Substitutions in a nanobody against molybdopterin oxidoreductase

The target is molybdopterin oxidoreductase from Hyphomicrobiales, possibly a single domain of it: MMARVIHAIQCIGCPIGCGGEVAVEDGVVAAMTGFTCNKGLAYAAEEVVAPKRMVTTTVRVSGGGLPLLPVVSATPVPKERIFDCLSLLRGVAVEAPVAEGAIIVADALGLGVDFRAARDISLAQ

The starting binder is a nanobody, numbered sequentially along its chain: QVQLQESGGGSVQAGGSLRLSCVASGSGIDFYRMDWYRQAPGKQRELVAGIDDDGLKVYGDFVKGRFTISRDNAKNTVYLQMDSLKPEDTAVYYCAAYYRASPYGSAPYWGHGTQVTVSS

Structure prediction before any mutation:
Amino acid sequence: MMARVIHAIQCIGCPIGCGGEVAVEDGVVAAMTGFTCNKGLAYAAEEVVAPKRMVTTTVRVSGGGLPLLPVVSATPVPKERIFDCLSLLRGVAVEAPVAEGAIIVADALGLGVDFRAARDISLAQ
Amino acid sequence: QVQLQESGGGSVQAGGSLRLSCVASGSGIDFYRMDWYRQAPGKQRELVAGIDDDGLKVYGDFVKGRFTISRDNAKNTVYLQMDSLKPEDTAVYYCAAYYRASPYGSAPYWGHGTQVTVSS
Repeated sequence: MMARVIHAIQCIGCPIGCGGEVAVEDGVVAAMTGFTCNKGLAYAAEEVVAPKRMVTTTVRVSGGGLPLLPVVSATPVPKERIFDCLSLLRGVAVEAPVAEGAIIVADALGLGVDFRAARDISLAQ
Repeated sequence: QVQLQESGGGSVQAGGSLRLSCVASGSGIDFYRMDWYRQAPGKQRELVAGIDDDGLKVYGDFVKGRFTISRDNAKNTVYLQMDSLKPEDTAVYYCAAYYRASPYGSAPYWGHGTQVTVSS
């Protein structure tokens, strides 16, 4: 059995940014205090047990005015899978033209996370 | 609701060509992003090619220049033309469909796969 660990967490789910403490025991949330809404409770529980981050990187472009396209995850990626997503994206290329928002990789690694173009890229001159 | 059926796999000598087809039923593919994936034994599934509803194409770097994805929405079919095949292209090839209209991500539909075997 693991000892109880207390995490201080600041919610980013709303402009107020409520904060509190999350107690974790054996990898499970045991108690939460200080949060004022369900968004804060959900955020804090997920952050201490299964942290996720938005991911940005670049992918190669064929036939474009620029050789690299910035891409961003549509939703957060589990922290332990970020390197795997970056490796996946290094291995693909998109044909120009590309419209901002276009899905470059759908459902990356089966995570339910799409990676989308962060800008337009036109055809090369 | 969408069901996908791949065909066109088989055995071919290195340097040969195959054309894979993926036929959709239950719904048209007009608003779907369509992908081809492959998985060799002991390896992770990897993206071969993708084509969205506007025709944007994405390819895995290992494939660029040898394979061409295309779609025929009137026939509810997506194609993968595979030329200059190599033994390392040996894998089961899967078709996948992702509904584009969802702003929060795609619910995938998968085909059952078709075996491609390339002998040296």

All structures and binding effects described here are computed predictions, not measurements.

Q: In step 1, what does Y98A/S106G, in the binder's CDR3 loop, do to the starting design?

A: It brings a large predicted loss, with no reliable binding pose. Binder Tyr98 packs against target Ala106 and Asp107, a surface that alanine is probably too short to reach. Binder Ser106 has no lasting contact, but glycine may loosen the loop, so either substitution could contribute.

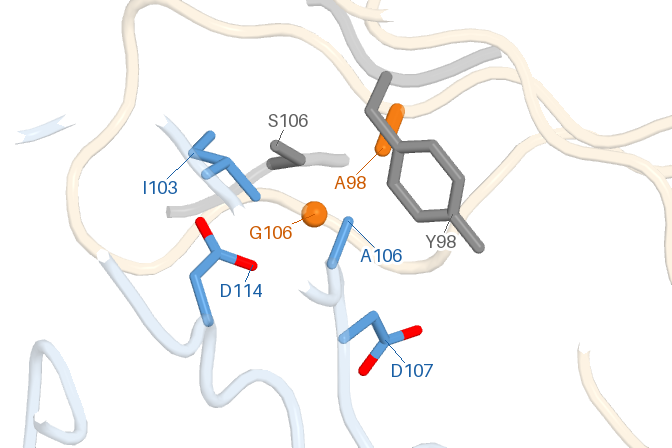
Y98A/S106G near target Ile103, Ala106, Asp107 and Asp114, with old side chains gray, new ones orange and target residues blue. Throughout, dashed lines are the polar contacts of just the one model drawn; the text counts only contacts that most of the models share.

Q: Step 2 makes V58P/Y59M in CDR2 and G105S in CDR3. What happens?

A: Predicted affinity decreases sharply, and the pose becomes uncertain. Originally, binder Val58 packs against target Val92, Val94 and Ile104, while binder Tyr59 hydrogen-bonds backbone to backbone with target Ala93 and rests on Glu95. Proline suits such strand pairing poorly, though replacing the tyrosine or binder Gly105, which grazes target Asp114, may also matter.

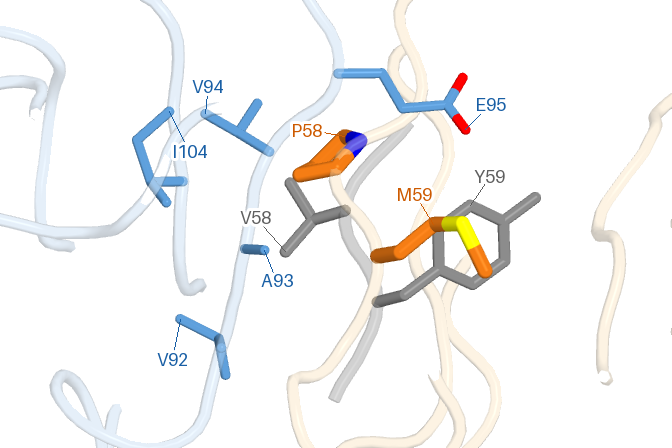
V58P/Y59M overlaid on the earlier pose, near target Val92, Ala93, Val94, Glu95 and Ile104.

Q: How does V58Y/S106T, spanning CDR2 and CDR3, fare in step 3?

A: It ranks far worse than the start, and no dependable complex emerges. Binder Val58 sits against a hydrophobic patch of the target, where a large tyrosine ring might not fit. The threonine's own effect cannot be separated out.

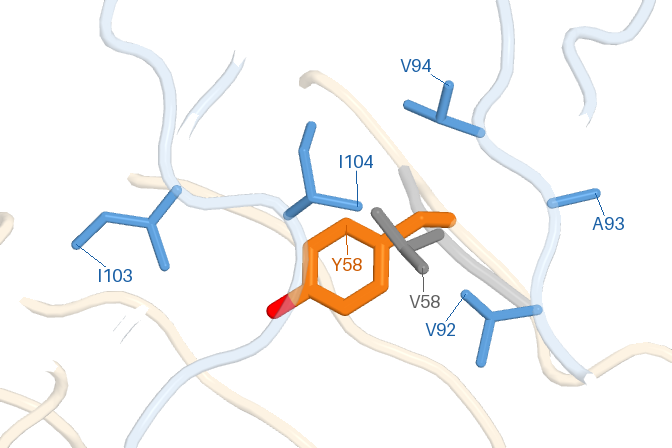
V58Y overlaid on the earlier pose, near target Val92, Val94 and Ile104.

Q: Step 4 puts two tyrosines into CDR2 with L56Y/K57Y. What is the result?

A: The modelled interaction gets much weaker, without a settled pose. In the start, binder Leu56 packs against target Val94 and Val98, and binder Lys57 forms a backbone hydrogen bond with target Glu95. Tyrosine could keep that bond, but the rings may crowd the strand, and a positive charge near the glutamate is removed.

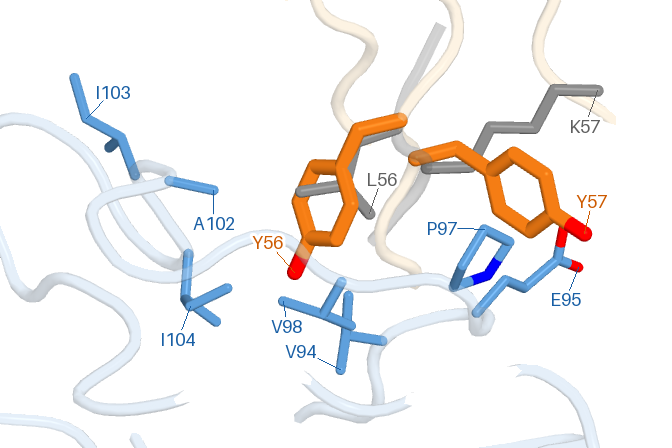
L56Y/K57Y overlaid on the earlier pose, near target Val94, Glu95 and Val98.

Q: What follows in step 5 from L56M/K57N in CDR2 with S106V in CDR3?

A: The set is predicted to weaken binding greatly, leaving the binder's placement unclear. Methionine keeps binder position 56 hydrophobic, so that property alone does not protect this combination. Asparagine at 57 favors strands less than lysine does, and valine removes the hydroxyl at 106; any of the three might be responsible.

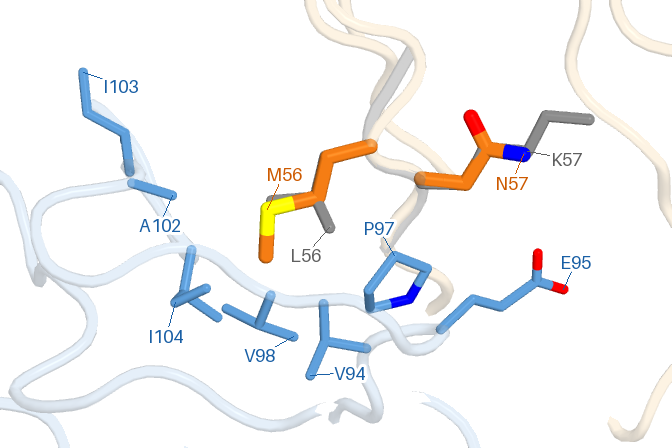
L56M/K57N overlaid on the earlier pose, near target Val94, Glu95 and Val98.

Q: Step 6 combines L56G/K57I in CDR2 with P103Q in CDR3. How does it compare?

A: It ranks far below the start and has no trustworthy pose. Glycine deletes the binder side chain that covers target Val94 and Val98, and isoleucine removes the neighboring charge. Binder Pro103 only brushes target Arg116, but may help shape CDR3.

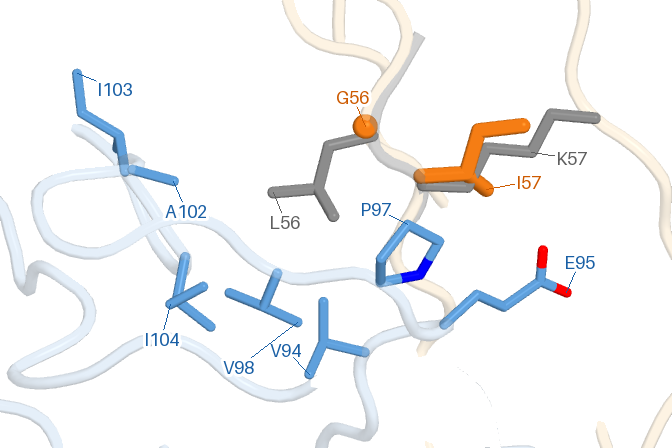
L56G/K57I overlaid on the earlier pose, near target Val94, Glu95 and Val98.

Q: What does L56V/V58A, within CDR2, do in step 7?

A: The predicted loss is large, and the model finds no convincing arrangement. Both binder side chains stay nonpolar but shrink. Since both original residues pack against target Val94, trimming them together plausibly leaves the hydrophobic patch poorly covered.

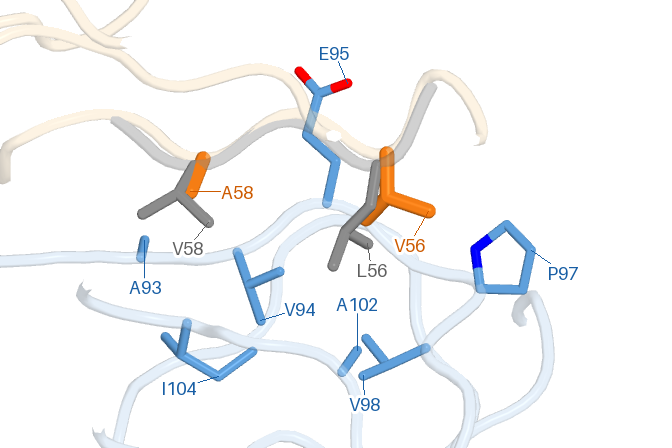
L56V/V58A overlaid on the earlier pose, near target Val94, Val98 and Ile104.

Q: Step 8 changes each CDR with R33E/L56I/Y98F. What is the outcome?

A: Predicted affinity falls steeply, with the pose left in doubt. Binder Arg33, in CDR1, hydrogen-bonds to the backbone of target Ile103 and Ile104. Glutamate cannot donate such bonds to carbonyl oxygens, making it the likeliest cause, although the two more conservative substitutions are not tested alone.

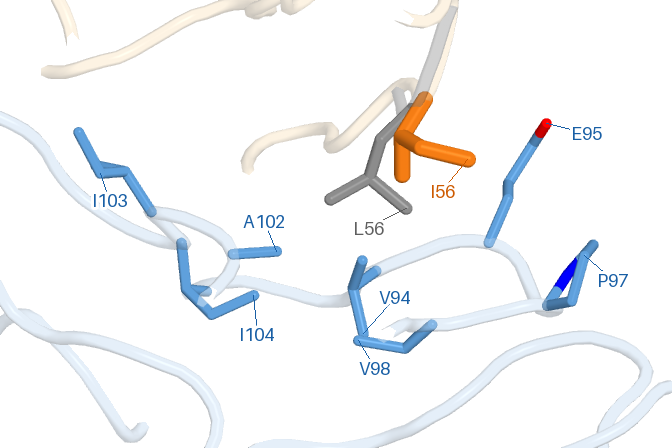
L56I overlaid on the earlier pose, near target Val94, Val98 and Ile104.

Q: How does the CDR2 pair L56Q/Y59L perform in step 9?

A: It is predicted to weaken binding severely, and no stable placement is found. Glutamine puts a polar amide where binder Leu56 meets the target's valines. Leucine at binder position 59 could keep the backbone bond to target Ala93, but lacks the flat ring that rests on Glu95.

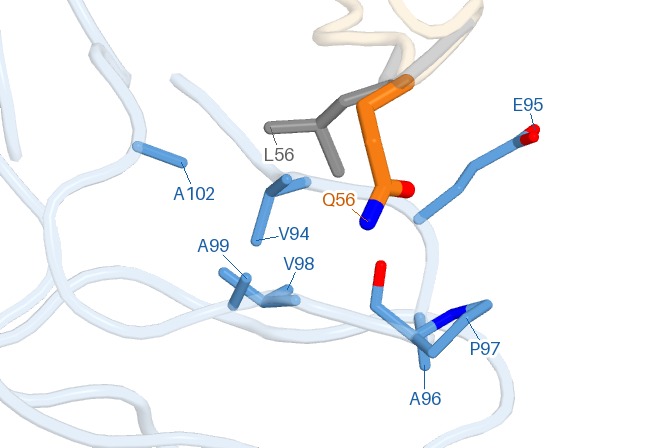
L56Q overlaid on the earlier pose, near target Val94, Glu95 and Val98.

Q: Step 10 makes R33T/Y98I in CDR1 and CDR3. What happens?

A: The modelled interaction becomes far weaker, and its geometry is unresolved. Threonine probably cannot reach the target backbone that binder Arg33 engages, and isoleucine offers target Ala106 and Asp107 a different shape from tyrosine. Both changes affect the same target loop.

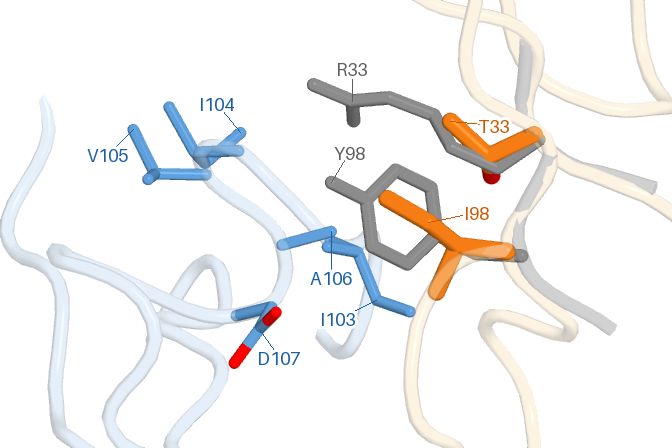
R33T/Y98I overlaid on the earlier pose, near target Ile103, Ile104, Ala106 and Asp107.

Q: What does D52A/S106K, spanning CDR2 and CDR3, do in step 11?

A: It gives a predicted gain and replaces the start as the running best. Where serine had no lasting partner, binder Lys106 forms a salt bridge with target Asp114, though it also approaches the like charge of target Arg116. Binder Lys57 now packs against target Glu95 too. Binder position 52 has no steady contact before or after, yet an indirect contribution remains possible.

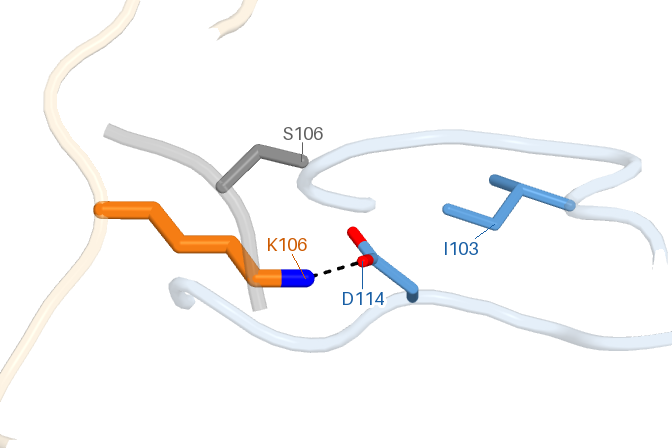
S106K near target Ile103 and Asp114.

Q: Step 12 adds D53R/D54N to CDR2 of the running best. What is the result?

A: Predicted affinity decreases greatly, and no reliable pose remains. Neither binder aspartate touches the target consistently, so the contacts do not explain this. The pair may disturb the turn that positions the CDR2 strand.

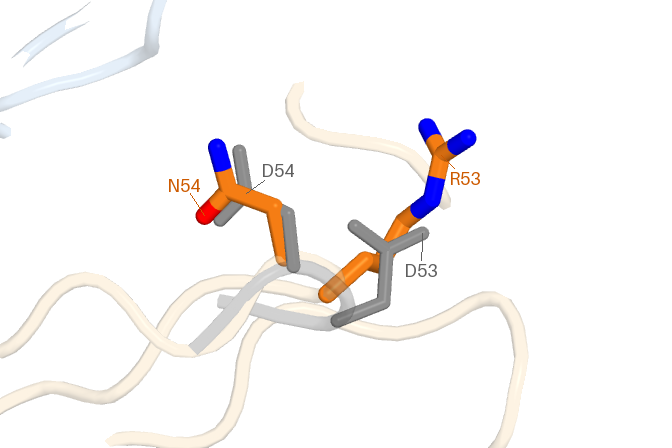
D53R/D54N overlaid on the earlier pose, with no target residue close enough to be drawn.

Q: How does V58W/K106T, in CDR2 and CDR3, fare in step 13?

A: It ranks far worse than the running best, with an uncertain pose. Threonine cannot keep the salt bridge from binder Lys106 to target Asp114. Tryptophan may overfill the space beside target Val92 and Val94, as tyrosine might in step 3, but both variants also carry binder Thr106.

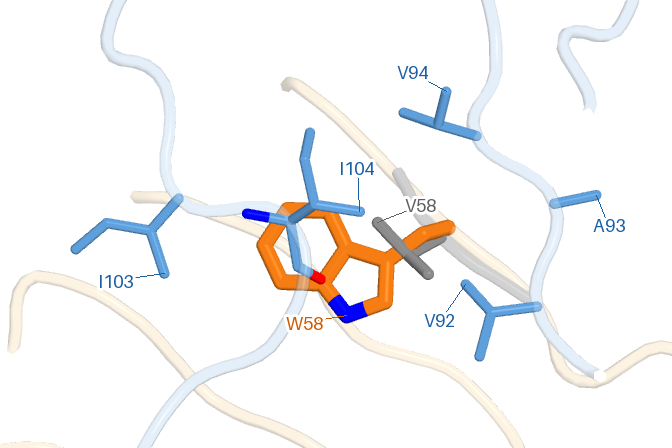
V58W overlaid on the earlier pose, near target Val92, Val94 and Ile104.

Q: Step 14 combines D54N in CDR2 with K106S/P108A in CDR3. How does it compare?

A: Predicted affinity increases greatly, and this becomes the running best, retaining D52A. The restored binder Ser106 hydrogen-bonds to target Asp114 through both backbone and side chain, replacing the salt bridge and removing the like charge near target Arg116. Binder Asn54 has no steady contact, and Ala108, like the proline, only grazes target Asp107.

Elsewhere, binder framework residues Leu47 and Asp61 gain packing against target Val92 and Arg60, respectively. Binder Leu56 loses target Val98, and binder Val58 loses target Ile104. Because the starting serine lacks these hydrogen bonds, the other substitutions may help seat it, though none is isolated. D54N is evidently tolerated here, which casts suspicion on D53R in step 12.

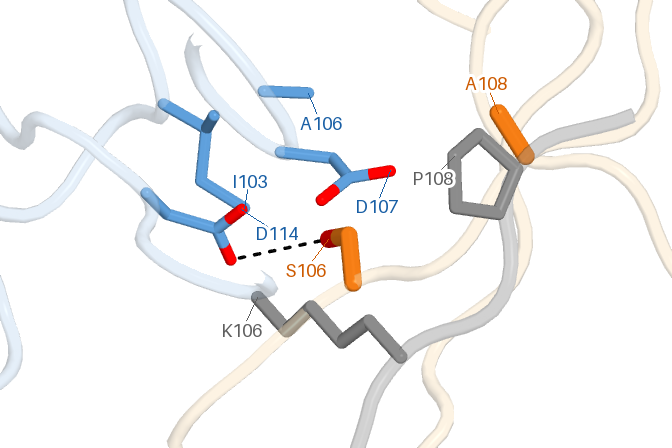
K106S/P108A near target Ile103, Ala106, Asp107 and Asp114, with the old binder overlaid on the new pose.

Q: What does Y98N/G105R/S106Y, all in CDR3, do in step 15?

A: A large predicted loss follows, without a credible pose. Asparagine removes the binder ring that packs against target Ala106 and Asp107, while tyrosine is unlikely to reproduce serine's close bonding to target Asp114. Arginine adds bulk where binder Gly105 skims target Gly112 and Asp114.

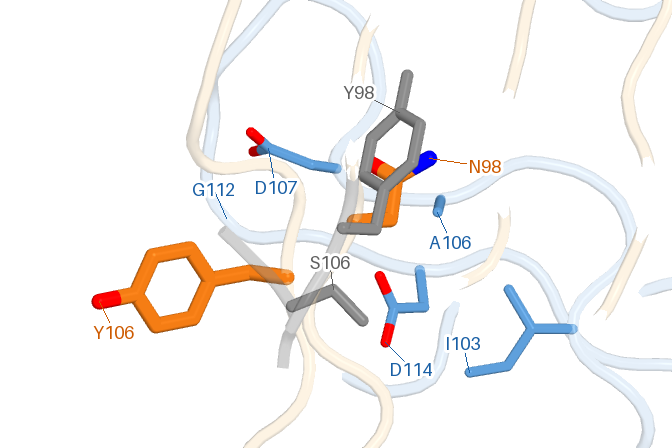
Y98N/S106Y overlaid on the earlier pose, near target Ala106, Asp107 and Asp114.

Q: Step 16 makes K57Q/Y98S in CDR2 and CDR3. What is the outcome?

A: The modelled interaction gets much weaker, and the binder has no well-defined position. Glutamine could preserve the backbone bond to target Glu95, but lacks the complementary charge of binder Lys57. Serine gives up the packing of binder Tyr98, whose every replacement so far accompanies a predicted loss, always alongside other changes.

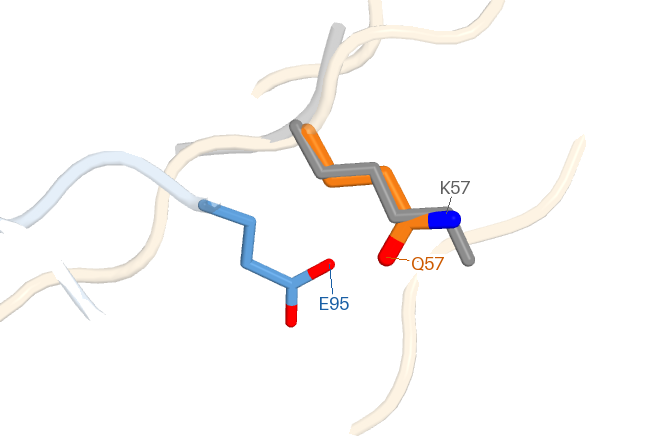
K57Q overlaid on the earlier pose, near target Glu95.

Q: What follows in step 17 from Y32R in CDR1 with Y104H/G105Y in CDR3?

A: The design ranks worse than the running best. Binder Tyr32 packs against target Ile103, whereas Arg32 gives that up and sits near target Arg116, probably causing repulsion. Binder His104 and Tyr105 turn glancing contacts into packing against target Thr75 and Gly112, respectively. This apparently does not compensate, and the packing of binder Leu47 on target Val92 and binder Asp61 on target Arg60 disappears too.

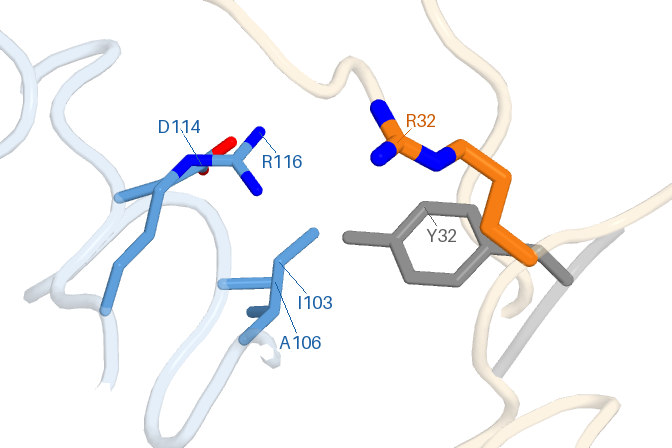
Y32R near target Ile103, Asp114 and Arg116.

Q: Step 18 makes Y32F/P103L in CDR1 and CDR3. What happens?

A: The pair is predicted to weaken binding greatly. Binder Phe32 fails to keep tyrosine's contact with target Ile103, and binder Leu103 grazes target Ala74 and Thr75 instead of Arg116. Binder Ser106 loses its backbone bond to target Asp114, and the framework packing gained in step 14 goes. Binder Leu56 and Val58 regain target Val98 and Ile104, suggesting a slide back toward the earlier seating, which either substitution could cause.

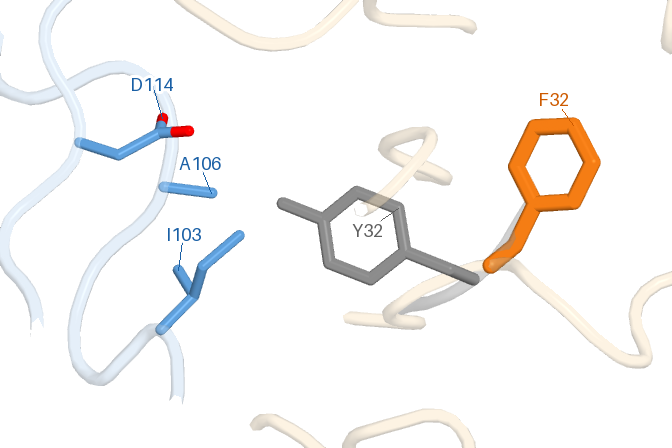
Y32F near target Ile103, Ala106 and Asp114.

The best design overall comes from step 14. It carries D52A/D54N/P108A, ranks far better than the start and has a confidently predicted interface: QVQLQESGGGSVQAGGSLRLSCVASGSGIDFYRMDWYRQAPGKQRELVAGIADNGLKVYGDFVKGRFTISRDNAKNTVYLQMDSLKPEDTAVYYCAAYYRASPYGSAAYWGHGTQVTVSS

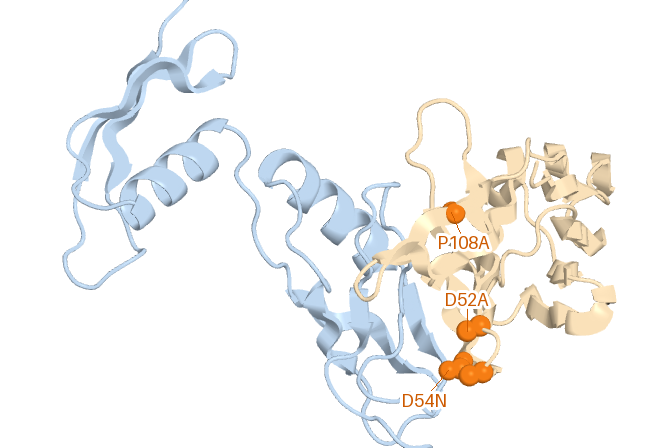
The final complex, with the target pale blue, the binder pale orange and side chains that differ from the start as orange spheres.

The predictions favor a binder that lies along the target's strand, with binder Lys57, Tyr59 and Asp61 bonding backbone to backbone with target Glu95, Ala93 and Gly91. Medium-sized hydrophobic side chains at binder positions 47, 56 and 58 cover target Val92 and Val94. Binder Lys57 and Tyr59 rest on target Glu95, and the acidic binder Asp61 forms a salt bridge with target Arg60.

Along the neighboring target loop, they favor a long hydrogen-bond donor, binder Arg33, for the backbone of Ile103 and Ile104, with tyrosines at binder positions 32 and 98 against target Ile103 and Ala106/Asp107. Target Asp114 suits a donor at binder position 106, a small serine in the best design.

They disfavor proline or marked size changes in the pairing strand and removal of the contacting arginine or tyrosines, and they suggest caution with positive charge near target Arg116. Since every step combines substitutions, these preferences are inferences, and the three retained changes show that residues with little direct contact can matter as well.